Engineer: The target is a DUF7344 domain-containing protein from Halorientalis: MATHTVNTRSSGEGDLELPPDVVDSLLASPARRRILRQLRNAGEAMPVDDLAAAVAASAAHGEGTDTAAGEGEAVPTDRQRARADIYQRHLPRLTETGVVTFDSRLGTVEYTGGPRLTERLDEEP

The starting design is a 92-residue minibinder: SSYYKKLDKELDKYYDRIDEFLEKEFAELKKEYPDVEINVDEFVIYEFMLETAEEVEKMKDIEEARKYLEERFKELQELYKEKLEEIRRKNQ

How does it sit?

Analyst: All structures and binding changes here are computed predictions, unconfirmed by measurement. On binder helix 1, Y4 rests on target V22, D8 bonds with target S25 and R93, and Y15, D16 and D19 gather around target R89. On helix 2, E42 pairs with target R83, while F43, I45, Y46, M49 and L50 cover a patch including target Y87, Q88, P92 and F102.

Engineer: What does Y4E do in the binder?

Analyst: Predicted affinity falls. Glutamate gives up the tyrosine's packing against target V22, probably because a charged group suits that nonpolar side chain poorly. Binder D8 also loses its hydrogen bond to target S25. The start remains the incumbent, the best design so far.

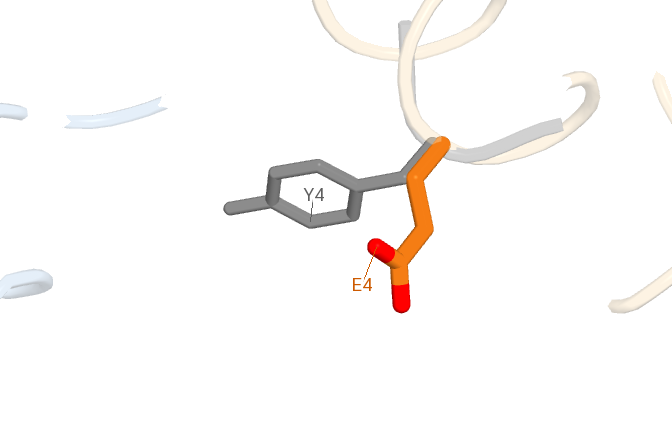
Y4E, with the old binder laid onto the new pose, has the old side chain in gray and the new in orange, with no target residue (blue in other close-ups) near enough to draw. Throughout, dashed lines are the polar contacts of just the one model drawn; only those that persist from model to model count as bonds in the text.

Engineer: And Y15E+D16I+I45V?

Analyst: This candidate is strongly disfavored by the calculation. Binder Y15 and D16 engage target R89 in the incumbent, and I45 lies against target Q88. The candidate cannot be placed reliably, so losing that packing and salt bridge is only a plausible cause.

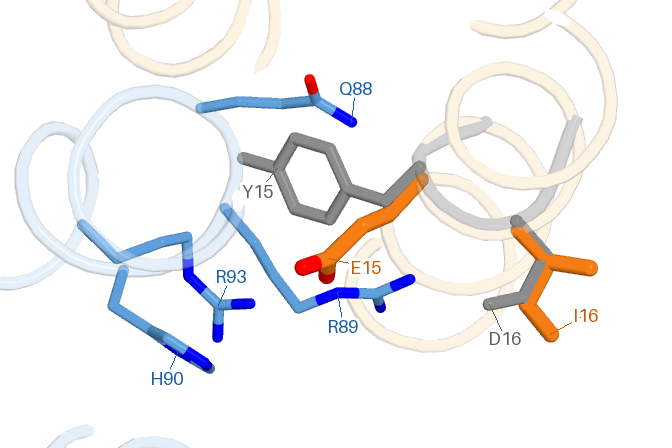
Y15E+D16I, laid onto the earlier pose, with target Q88, R89, H90 and R93.

Engineer: What about Y46N+L50I?

Analyst: The pair is predicted to weaken binding. Binder Y46 nestles among target Y87, L91, P92 and F102 and hydrogen-bonds to T95, while L50 meets target P92 and E96. Asparagine seems too small to replace the ring, but the new pose is uncertain and neither substitution is isolated.

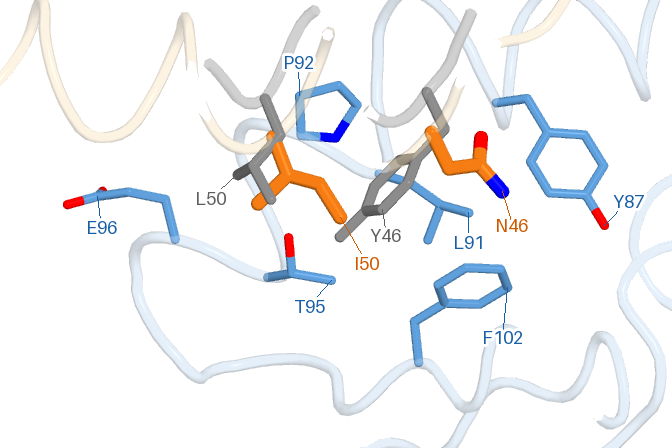
Y46N+L50I with target Y87, L91, P92, T95, E96 and F102.

Engineer: How does D8P fare?

Analyst: Predicted affinity falls sharply, and no dependable pose emerges. Proline cannot reproduce the aspartate's bonds to target S25 and R93 and, lacking a backbone amide hydrogen, probably disrupts helix 1.

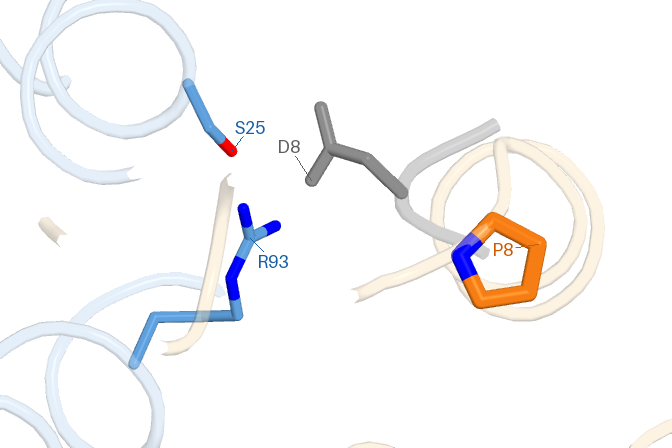
D8P, laid onto the earlier pose, with target S25 and R93.

Engineer: And K5M?

Analyst: Predicted affinity rises. The helix 1 lysine has no steady partner, whereas methionine settles against target S25 and A28, small residues that likely suit a flexible nonpolar chain. Binder E57 also gains a salt bridge to target R93, though D8 loses its bond to target S25. This becomes the incumbent.

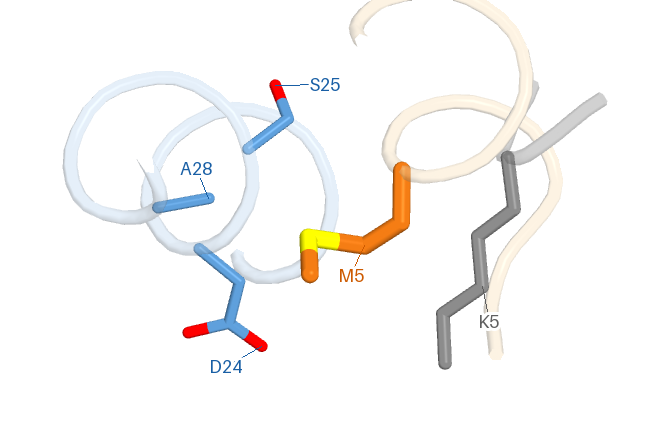
K5M with target D24, S25 and A28.

Engineer: What happens with L11V+D12A?

Analyst: The calculation disfavors it. On helix 1, L11 only grazes target R93, and valine makes no lasting contact. Alanine reduces D12's salt bridge with target R89 to a glancing touch. Lost charge pairing may be responsible, but the pose also shifts, taking binder E42 off target R83 and Y87.

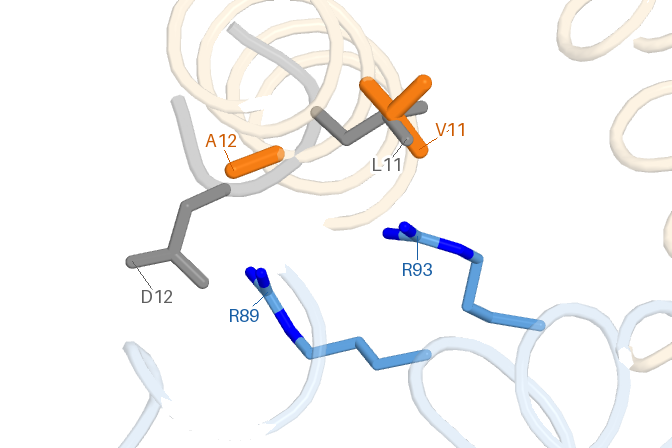
L11V+D12A with target R89 and R93.

Engineer: And M5S+A53P+E54A?

Analyst: Together they are predicted to weaken binding greatly. In the incumbent, M5 touches target S25 and A28, A53 target P92, and E54 target E96. Proline may distort helix 2 while the shorter side chains shed packing, but there is no trustworthy pose to show it.

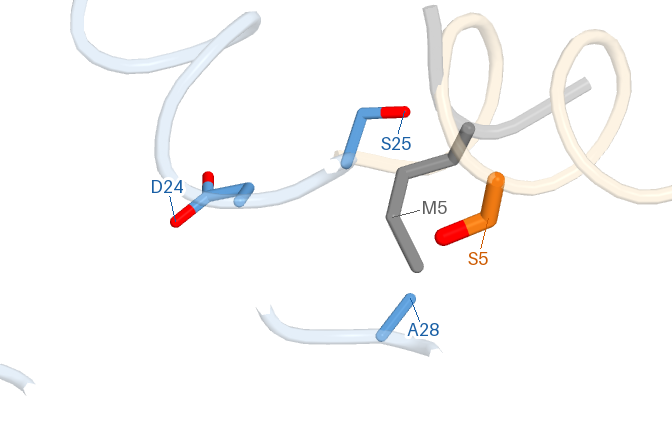
M5S with target D24, S25 and A28.

Engineer: What does E42N do?

Analyst: Predicted affinity drops. Asparagine still leans on target Y87 but loses the packing and salt bridge with target R83, suggesting that this end of helix 2 benefits from glutamate's reach and charge.

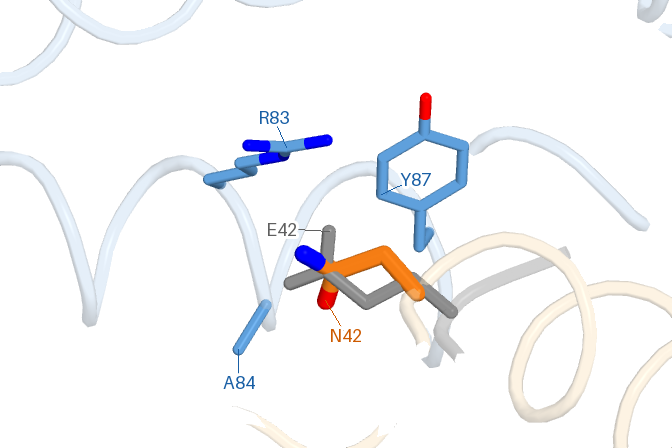
E42N with target R83, A84 and Y87.

Engineer: How about I18F+E57Y?

Analyst: The calculation favors the pair, and both carry forward. On helix 1, phenylalanine packs against target Q88, which isoleucine scarcely reaches. On helix 2, tyrosine trades a salt bridge with target R93 for packing against it, and removes a negative charge beside target E96. Added surface or reduced repulsion could explain the gain, despite some contacts lost along helix 1.

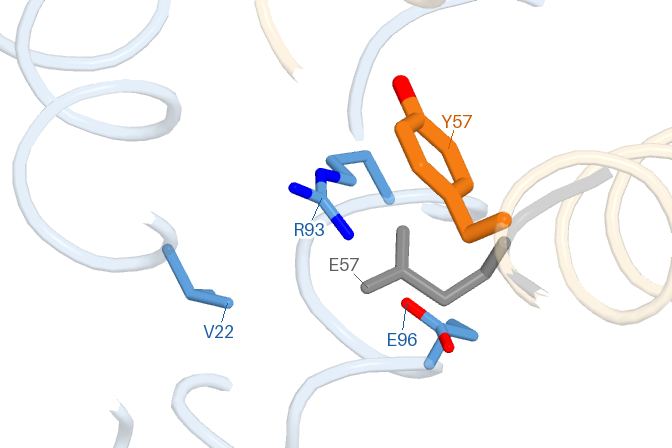
E57Y with target V22, R93 and E96.

Engineer: And I45E?

Analyst: It is predicted to weaken binding. Packing against target Q88 gives way to a backbone hydrogen bond with that residue, and binder E42 disengages from target R83 and Y87. New salt bridges elsewhere apparently fail to compensate.

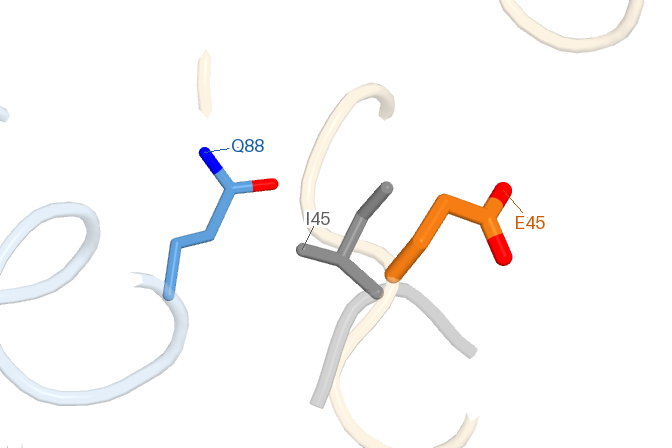
I45E with target Q88.

Engineer: What happens with R17K+F43M+A53I?

Analyst: This candidate is predicted to strengthen binding and becomes the incumbent. Methionine keeps phenylalanine's contact with target F102 and adds S104. Isoleucine extends alanine's contact with target P92 to R93 and E96. Binder position 17 has no steady partner either way, so fuller helix 2 packing is the likelier cause. However, binder D12 also gains a salt bridge to target R89, and Y15 a hydrogen bond to the target Q88 backbone.

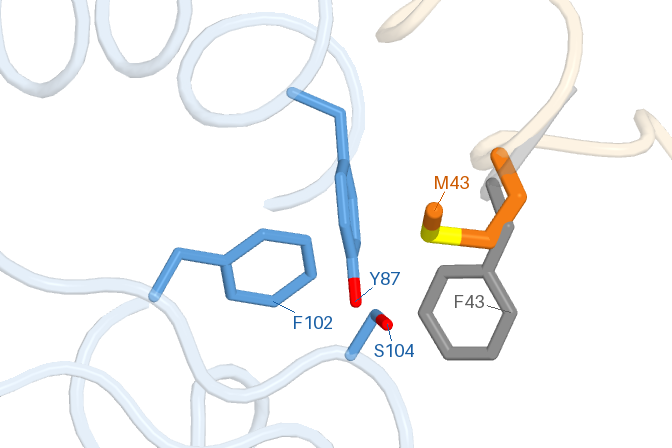
F43M with target Y87, F102 and S104.

Engineer: And D8P+D16N+F18Y?

Analyst: Predicted affinity falls steeply, leaving the pose unresolved. The replaced residues contact target S25, R89 and Q88, respectively. Proline is the leading suspect, given its earlier result alone, though neutralizing D16 could contribute.

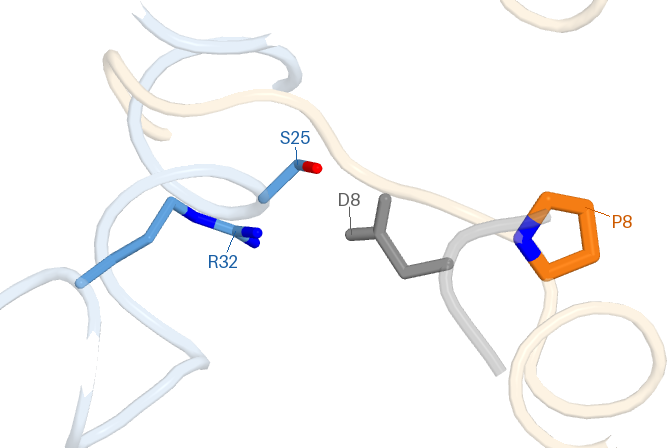
D8P, laid onto the earlier pose, with target S25 and R32.

Engineer: What does D19Q do?

Analyst: Predicted affinity is about unchanged, so the incumbent stays. The helix 1 aspartate pairs with target R89 but sits near negatively charged target D85. Glutamine instead hydrogen-bonds to target Q88, and the gains and losses plausibly cancel.

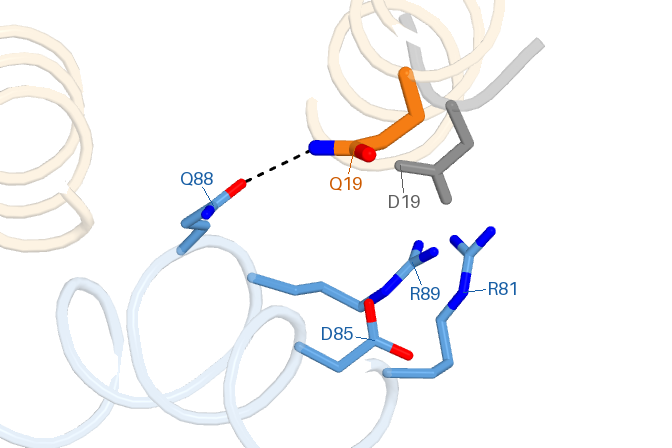
D19Q with target R81, D85, Q88 and R89.

Engineer: How about N39D+Y57K?

Analyst: The calculation shows no clear preference, and neither is kept. Binder position 39, in a loop, has no stable target contact before or after. Lysine exchanges tyrosine's packing on target R93 for packing and a salt bridge with target E96, apparently an even trade.

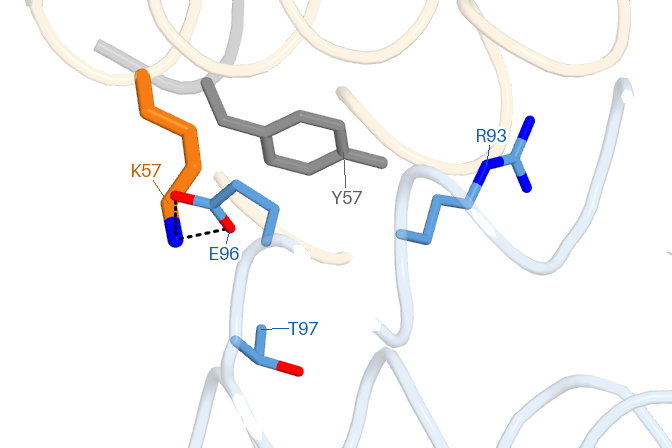
Y57K with target R93, E96 and T97.

Engineer: And D19E+Y46W+Y57K?

Analyst: It is heavily disfavored by the calculation. Glutamate retains aspartate's charged neighbors, and lysine again pairs with target E96, which points toward Y46W. Tryptophan still meets target L91, P92 and F102 but loses the hydrogen bond to T95. That loss or its bulk may be costly, although it is never tried alone.

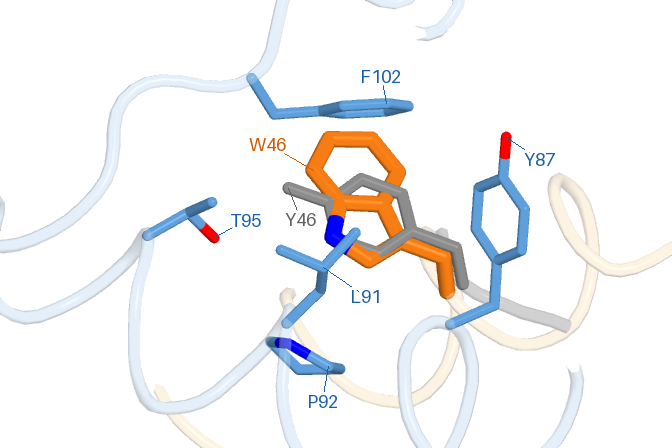
Y46W with target Y87, L91, P92, T95 and F102.

Engineer: How does L50V fare?

Analyst: Predicted affinity falls. Leucine spans target P92 and E96, whereas valine reaches only P92. Its shorter reach, and perhaps its lower helix propensity, may explain why.

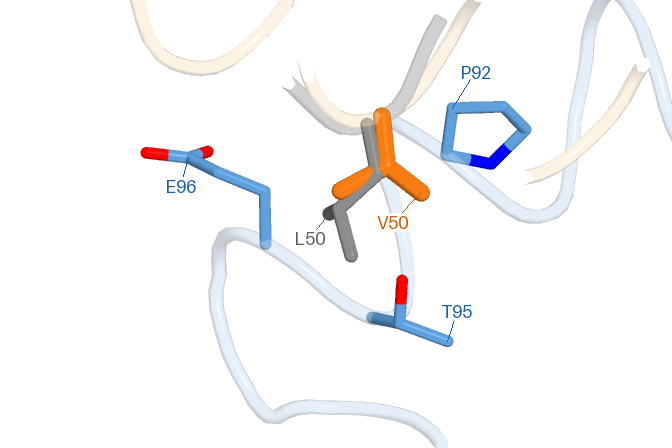
L50V with target P92, T95 and E96.

Engineer: Which design comes out best?

Analyst: The incumbent carrying K5M+R17K+I18F+F43M+A53I+E57Y, whose predicted affinity is far above the start's and whose interface is confidently modelled: SSYYMKLDKELDKYYDKFDEFLEKEFAELKKEYPDVEINVDEMVIYEFMLETIEEVYKMKDIEEARKYLEERFKELQELYKEKLEEIRRKNQ

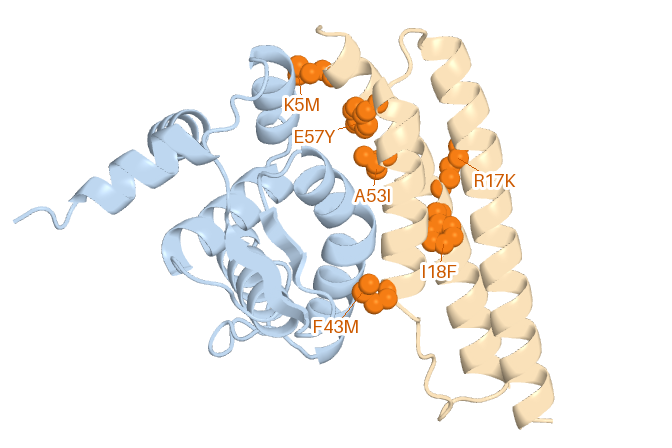
The final complex, with the target pale blue, the binder pale orange and side chains that differ from the start as orange spheres.

Engineer: What does this target want from a binder?

Analyst: The predictions favor nonpolar packing flanked by charge pairing. On binder helix 2, that means isoleucine at 45 against target Q88, leucine at 50 across target P92 and E96, and glutamate at 42 for target R83. Combined substitutions also suggest tyrosine at 46, whose hydroxyl reaches target T95, with methionine at 43 and isoleucine at 53.

On helix 1, they favor tyrosine at 4 and methionine at 5 near target V22 and S25. Less directly, they support aromatics at 15 and 18 beside target Q88 and acids at 12 and 16 for target R89. Binder position 19 tolerates glutamine, and 57 appears to accept tyrosine or lysine. The predictions disfavor candidates that put proline in either helix, replace packing residues with glutamate, or shorten side chains until they lose their partners.